# Reshaping a nanobody against an archaeal thiamine-binding protein

The surface our nanobody covered was helical, a patch of alanines and larger hydrophobic side chains among polar and charged ones. It belonged to a thiamine-binding protein domain-containing protein from Candidatus Argoarchaeum ethanivorans.

The target: MCVTLNVTAELQIVVLGTDDTSMSDFVAIAAATLEKLNINYQITPMGTAVEGSLDDILESVKAIHEAIVSTGAKRIVTHLTIDDRRDRPKGLDGKVASVKSKSH

The starting nanobody: EVQLVESGGGTVQPGGSLRLSCEVSGTDIRIFAKGWDRQAPGKQRELVATIFMGSYPIYADSVKGRFAISRDKDKNTVYLEMNNLKPEDTAVYYCDVFYRRKGSSTPAISWGQGTQVTVSS

Co-folded model of the target and the binder:
């Protein structure tokens, strides 16, 4: 049985060698890709916060690159910072996190 | 406002083919992606196929090799060629468009009303 754990990540994509109108298009393409792949995301002025399984996040970044390259872009710099937290503490810290989620 | 006019749905036998089309219209919009989602009864809406402004297509794994998405020269119409249809392809198919209005920084999505595709003997 495979247990899928969600990660959170910050995604920043910069396309080089294009004009300014092309950058707003690339941001929209990234958003469209995340939307179509059903990735939980929130666009911010400096990047995009995403949540999903590690596999889904990595596949979405790959799809974004392919979609951008198809427009004729020849250079993309991507920053992806992943918080892949698997160290579930079994002591007091783990119990505090559990209590906070239950008080919802 | 953006308008989507779908056509081509219907009932076919397994192994049959259908061609869906969707005419997208609107003033002062820039389209980034257009395509098709589907929703079967009791299931979540899922991607079928999307074509991005650079003509890059993506497909759901379940339809890859059987369905082909395309657009016309003027980019106003998107087509979905569906071949070798199976009972599991039965769903309402929604044309969709991801776009931005001129002067807006916020992208938006619009869907059509949906067209029923039924694959059964």
């Amino acid at each position: 049985m495979c247990v899928t754990l969600n990660v959170t990540a910050e995604l920043q994509i910069v396309v080089l060698g294009t004009d300014d109108t092309s950058m707003s298009d690339f941001v929209a393409i990234a958003a469209a890709t995340l939307e179509k792949l059903n990735i939980n995301y929130q666009i911010t002025p400096m990047g995009t916060a995403v949540e999903g399984s590690l596999d889904d996040i990595l596949e979405s970044v790959k799809a974004i690159h392919e979609a951008i390259v198809s427009t004729g872009a020849k250079r993309i710099v991507t920053h992806l910072t992943i918080d892949d937290r698997r160290d579930r503490p079994k002591g007091l810290d783990g119990k505090v996190a559990s209590v906070k989620s239950k008080s919802h | 406002e953006v308008q989507l006019v779908e056509s081509g749905g219907g009932t076919v036998q397994p192994g049959g083919s259908l061609r869906l089309s969707c005419e997208v219209s609107g003033t002062d919009i820039r389209i980034f992606a257009k395509g098709w989602d589907r929703q079967a009864p009791g299931k979540q809406r899922e991607l079928v196929a999307t074509i991005f402004m650079g003509s890059y297509p993506i497909y759901a794994d379940s339809v890859k090799g059987r369905f082909a998405i395309s657009r016309d020269k003027d980019k106003n119409t998107v087509y979905l060629e569906m071949n070798n249809l199976k009972p599991e392809d039965t769903a309402v198919y929604y044309c969709d468009v991801f776009y931005r209005r001129k002067g807006s920084s916020t992208p938006a999505i619009s869907w059509g009303q949906g067209t029923q595709v039924t694959v059964s003997s």

Every interface here was predicted, and every change in binding computed rather than measured. Numbering runs sequentially along each chain, not by an antibody scheme.

At the start, the binder's CDR1 loop met target Asp25, Ala28 and Ile29, CDR2 reached from Ile29 across to Thr71, and CDR3 lay along the stretch from Asp25 to Lys36. In each round, a script made substitutions in the best design so far, the current lead.

## Tyr56 to Phe, Ile58 to Ala

The prediction for Tyr56 to Phe with Ile58 to Ala was a large setback. In CDR2, Tyr56 had rested against target Glu66 and Ala67, and Ile58 against Leu37. The variant could not be placed reliably, and either the missing hydroxyl or the lost hydrophobic bulk might have been responsible.

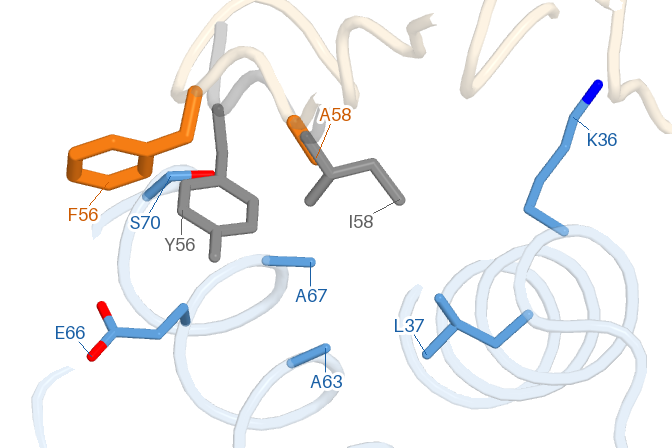
Tyr56 to Phe and Ile58 to Ala on the earlier pose, old side chains gray and new orange, with target residues including Leu37, Glu66 and Ala67 blue. In every panel, a dashed line is a polar contact in that particular model; the description keeps to bonds found in a majority of the models.

## Phe32 to Tyr

The Phe32 to Tyr variant was predicted to bind more strongly, and became the current lead. This CDR1 ring had touched target Asp25, Ala28 and Ile29. Tyrosine kept the first two and hydrogen-bonded to Asp25, which plausibly outweighed both it and binder Phe52 losing touch with Ile29.

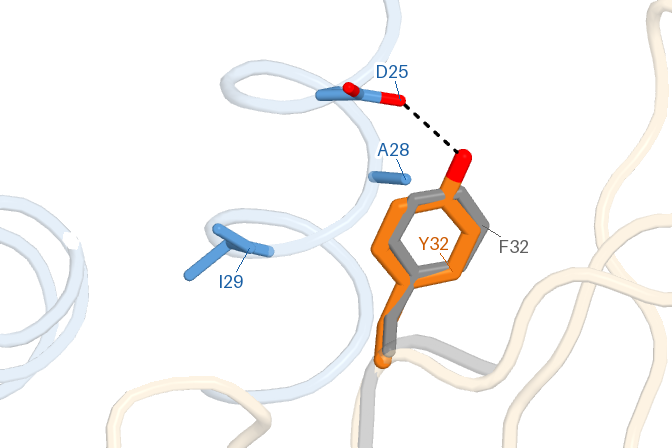
Phe32 to Tyr beside target Asp25, Ala28 and Ile29.

## Phe52 to Tyr, Phe98 to Leu, Arg100 to Ser

If I had to sum up the prediction for Phe52 to Tyr, Phe98 to Leu and Arg100 to Ser, I'd say much worse. The binder sat differently. Its residue 52 left target Ala32 and reached Ala63 and Glu66, residue 98 exchanged Ala31, Ala32 and Glu35 for Lys36, and serine lost the arginine's hydrogen bonds to Ser24. I couldn't blame any one substitution.

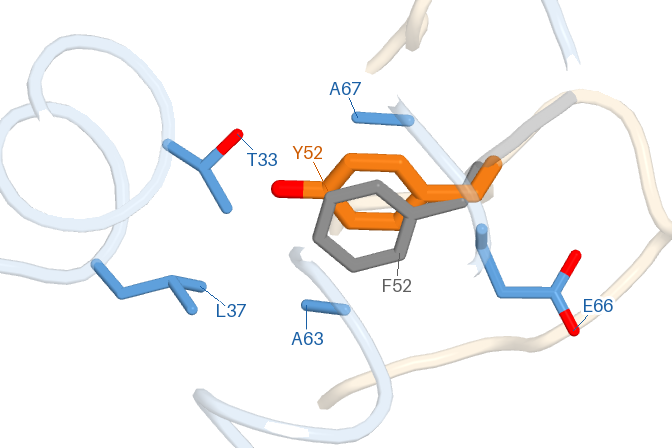
Phe52 to Tyr near target Thr33, Ala63, Glu66 and Ala67, with the old binder laid onto the new pose.

## Tyr32 to Ala, Phe98 to Ile

With Tyr32 to Ala and Phe98 to Ile in place, the modelled binder held the target far more loosely. Alanine still reached target Ala28 but lost the Asp25 hydrogen bond, while isoleucine traded Ala31 for Lys36. New contacts elsewhere, including a salt bridge from binder Asp37 to target Lys36, apparently couldn't make up for two aromatic rings.

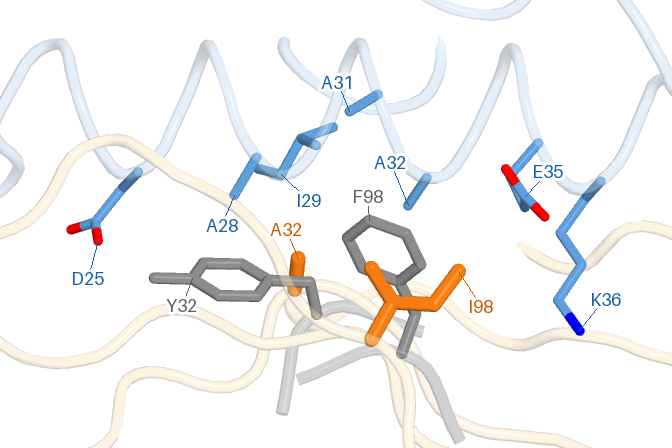
Tyr32 to Ala and Phe98 to Ile, with target Asp25, Ala28, Ala32 and Lys36.

## Ala33 to Tyr

The Ala33 to Tyr variant was computed to bind the target much worse. This CDR1 alanine had only grazed target Ala32, and no dependable arrangement emerged with tyrosine. Perhaps the ring was hard to accommodate in this particular sequence.

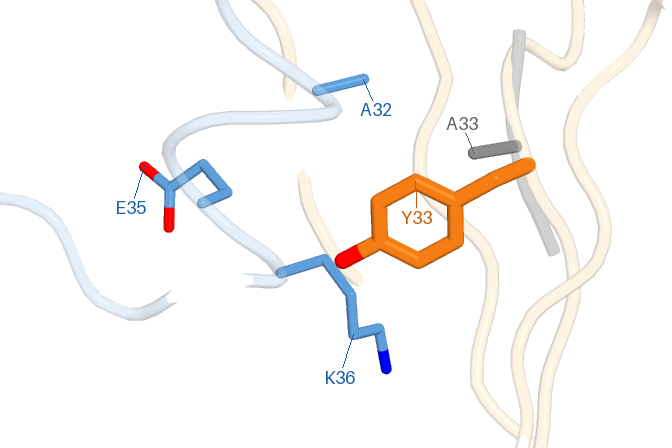
Ala33 to Tyr near target Ala32, Glu35 and Lys36.

## Arg30 to Tyr

Arg30 to Tyr was, in summary, a major predicted setback. The CDR1 arginine had formed a salt bridge with target Asp25, which a neutral ring cannot do. That loss may explain why the variant found no convincing position.

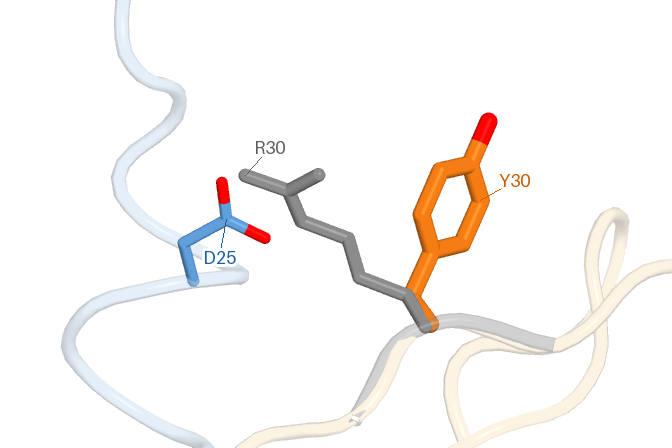
Arg30 to Tyr on the earlier pose, beside target Asp25.

## Arg100 to Ile

The Arg100 to Ile variant was expected to bind far less strongly. In the current lead, this CDR3 arginine hydrogen-bonded to the side chain and backbone of target Ser24. Isoleucine's side chain offers no hydrogen bonds, a likely reason the complex became uncertain.

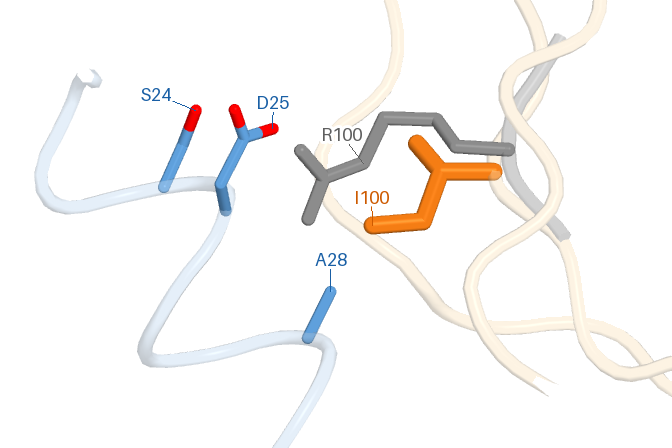
Arg100 to Ile on the earlier pose, near target Ser24, Asp25 and Ala28.

## Arg30 to Ser, Phe52 to Ala, Asp96 to Gly

My short verdict on Arg30 to Ser, Phe52 to Ala and Asp96 to Gly, as modelled, was far worse. The original side chains had supplied salt bridges to target Asp25 and Lys36, and a ring over Ala32, Thr33 and Ala67. With all three cut back, no trustworthy placement remained.

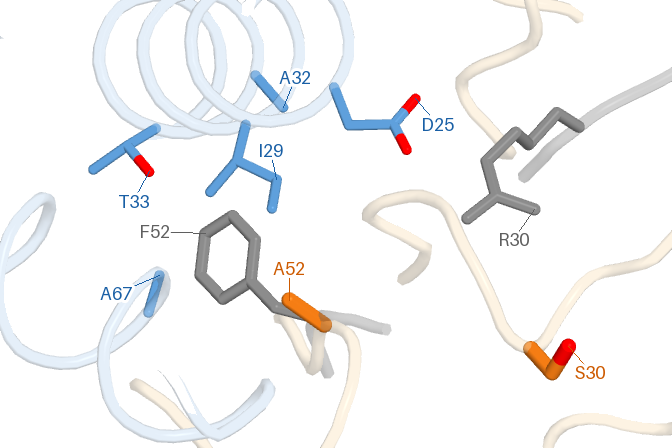
Arg30 to Ser and Phe52 to Ala on the earlier pose, with target Asp25, Ala32, Thr33 and Ala67.

## Lys34 to Met

Once Lys34 to Met was made, predicted binding was much looser. Neither side chain kept steady contact with the target. Elsewhere, binder Asp37 and Leu47 gained target Lys36, while binder Met53 and Ile58 lost Ile29 and Leu37. The effect may have been indirect, but the contacts didn't explain its size.

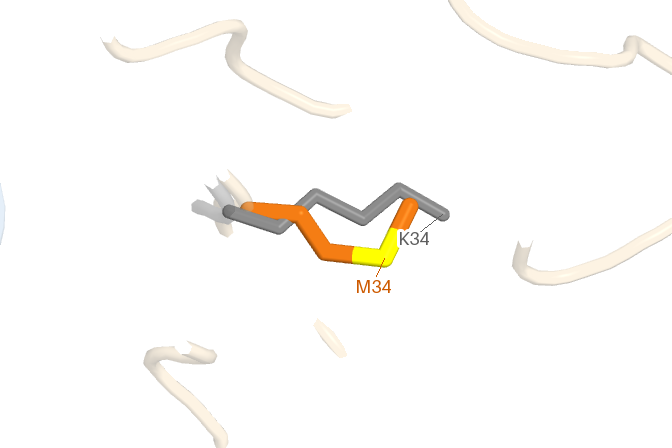
Lys34 to Met, with no target residue close enough to draw.

## Ser55 to Tyr

The Ser55 to Tyr variant bound far worse in the calculation. Both residues merely brushed target Ser70, and the backbone of binder Gly54 even gained a hydrogen bond to it. The contacts left this result unexplained.

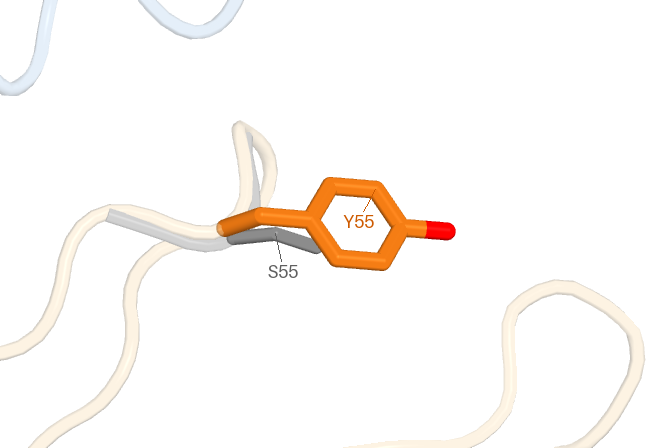
Ser55 to Tyr, with no target residue within drawing range.

## Gly54 to Leu, Ile58 to Asp, Asp96 to Glu

Gly54 to Leu, Ile58 to Asp and Asp96 to Glu added up to a severe computed setback. With no reliable structure, I could only name suspects: new bulk near target Ser70 and Thr71, a charge against hydrophobic Leu37, and a longer acid facing Lys36.

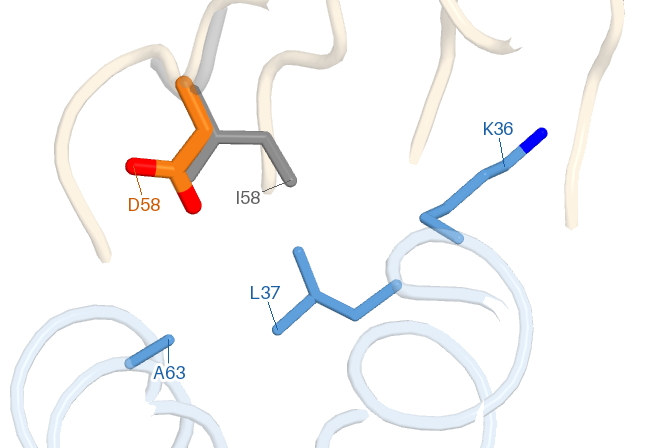
Ile58 to Asp on the earlier pose, near target Lys36, Leu37 and Ala63.

## Arg30 to Lys, Asp96 to Tyr

The variant with Arg30 to Lys and Asp96 to Tyr was predicted to bind much less strongly. Lysine preserved the salt bridge to target Asp25, whereas tyrosine replaced the one to Lys36 with simple packing. I suspected the latter, although binder Asp37 picked up a bridge to Lys36 and neither substitution was tested alone.

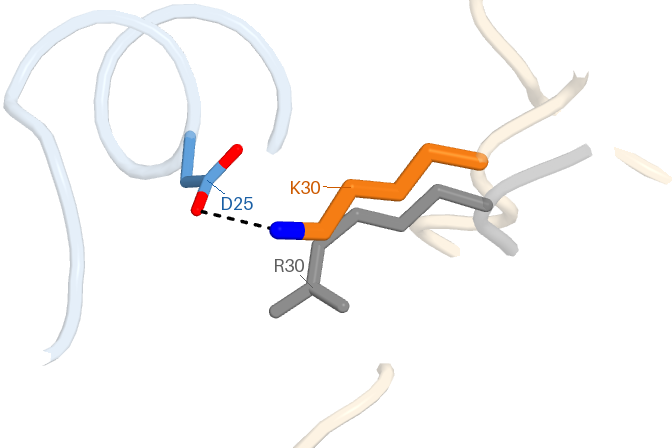
Arg30 to Lys beside target Asp25.

## Ile58 to Thr, Asp96 to Asn, Ile109 to Met

Put briefly, the forecast for Ile58 to Thr, Asp96 to Asn and Ile109 to Met was much worse. The binder had no well-defined seat. Threonine offered less hydrophobic surface for target Leu37 and asparagine no charge for Lys36, while binder Ile109 had scarcely reached Glu35. Any of these changes could have contributed.

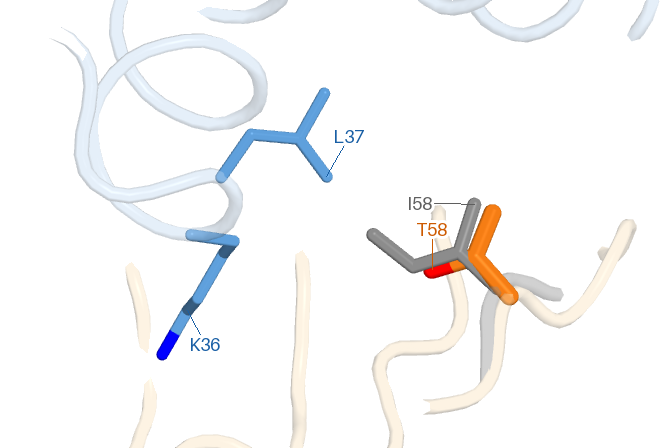
Ile58 to Thr on the earlier pose, near target Lys36 and Leu37.

## Ala33 to Tyr, Pro57 to Ile

Once Ala33 to Tyr and Pro57 to Ile were introduced, the binder was predicted to hold the target more tightly, and both entered the current lead. Where alanine had skimmed target Ala32, Tyr33 lay against Ala32 and Lys36. Binder Asp37 and Leu47 also engaged Lys36, and the Ser55 backbone hydrogen-bonded to target Ser70, though binder Met53 and Ile58 lost packing.

Remember that this tyrosine alone had fared badly in the same lead. The difference was position 57, where neither residue steadily touched the target. Replacing the rigid proline may have let CDR2 adjust to the new ring, but Ile57 was never tried alone.

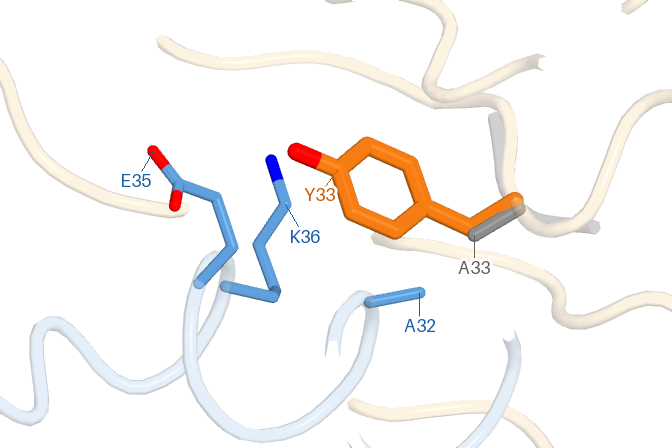
Ala33 to Tyr with target Ala32, Glu35 and Lys36.

## Gly54 to Ala, Phe98 to Ile

The variant with Gly54 to Ala and Phe98 to Ile was modelled as binding far worse. Its placement was unresolved. Glycine had skirted target Ser70 and Thr71, and the ring had covered Ala31, Ala32 and Glu35. A flat ring may suit those small alanines better than a branched chain, though this round didn't isolate it.

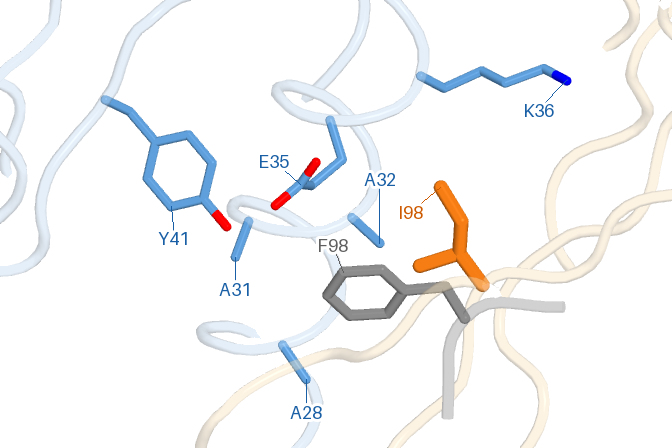
Phe98 to Ile near target Ala31, Ala32 and Glu35.

## Phe52 to Gln, Met53 to Asp, Phe98 to Lys

For Phe52 to Gln, Met53 to Asp and Phe98 to Lys, the computed result was a large setback. Both rings had met target Ala32, and methionine had lightly touched Ile29 and Thr71. Polar and charged replacements presumably suited this largely hydrophobic patch poorly, and no credible complex emerged.

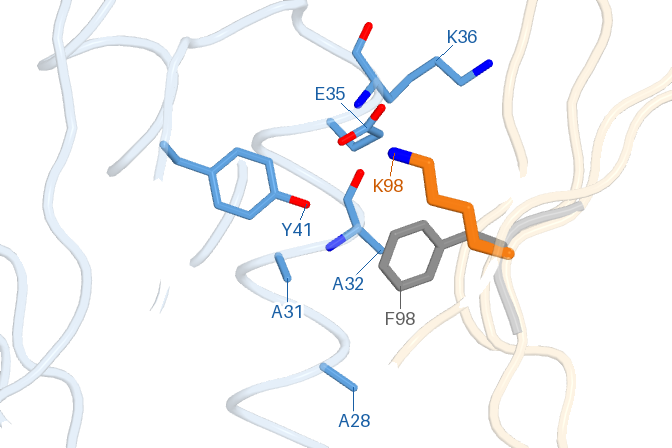
Phe98 to Lys on the earlier pose, near target Ala31, Ala32, Glu35 and Lys36.

## Met53 to Ile, Ser55 to Gly, Ile109 to Arg

The variant with Met53 to Ile, Ser55 to Gly and Ile109 to Arg was expected to bind more strongly, and became the current lead. Ile53 settled against target Ile29, which methionine had only grazed, while Gly55 gave up the backbone hydrogen bond to Ser70. Ile109 had leaned on target Glu35. Arginine kept that contact and added a salt bridge and a hydrogen bond to its backbone, despite approaching positively charged Lys36. That pairing was a tempting explanation, but the credit belonged to the trio.

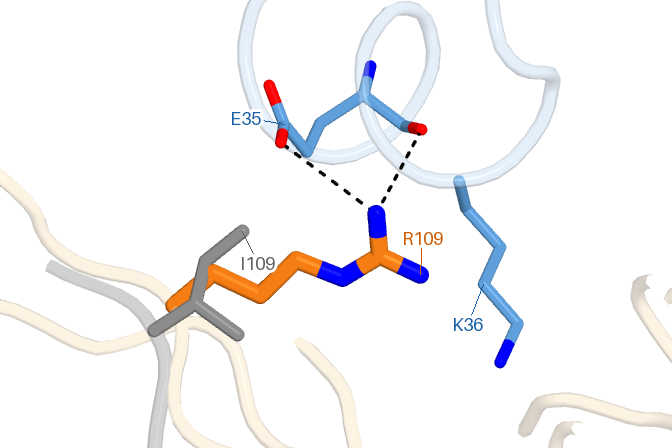
Ile109 to Arg beside target Glu35 and Lys36.

## What the predictions favored

That lead was the best overall, predicted to bind far better than the start, with a confidently modelled interface. It carried Phe32 to Tyr, Ala33 to Tyr, Met53 to Ile, Ser55 to Gly, Pro57 to Ile and Ile109 to Arg.

Its sequence: EVQLVESGGGTVQPGGSLRLSCEVSGTDIRIYYKGWDRQAPGKQRELVATIFIGGYIIYADSVKGRFAISRDKDKNTVYLEMNNLKPEDTAVYYCDVFYRRKGSSTPARSWGQGTQVTVSS

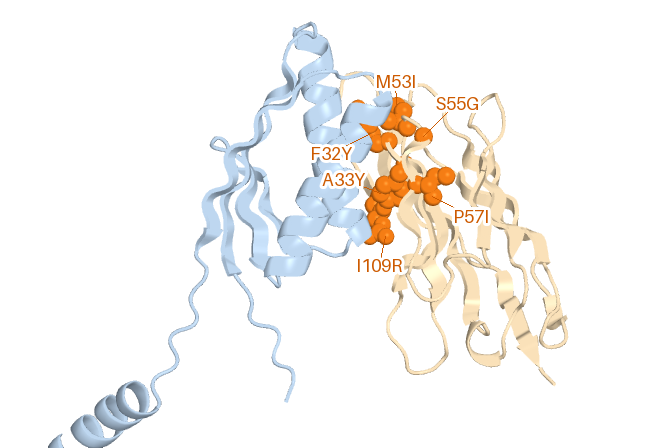
The final complex, target pale blue and binder pale orange, with side chains that differ from the start as orange spheres.

So what did this target want? The predictions favored hydrophobic cover in the middle: binder Phe52, Tyr56 and Phe98 over the target's alanines, with Ile53 on target Ile29 and Ile58 on Leu37. Around it they favored polar partners: binder Arg30, Tyr32 and Arg100 for target Asp25, Arg109 for Glu35, and Asp37 and Asp96 for Lys36. Binder Tyr33 was favored only alongside Ile57.

Often on the evidence of combined substitutions, they argued against shrinking the central rings, making hydrophobic contacts polar, or removing the charges at binder positions 30, 96 and 100. They also warned against methionine at 34 and tyrosine at 55, so positions that hardly touched the target were not automatically free to change.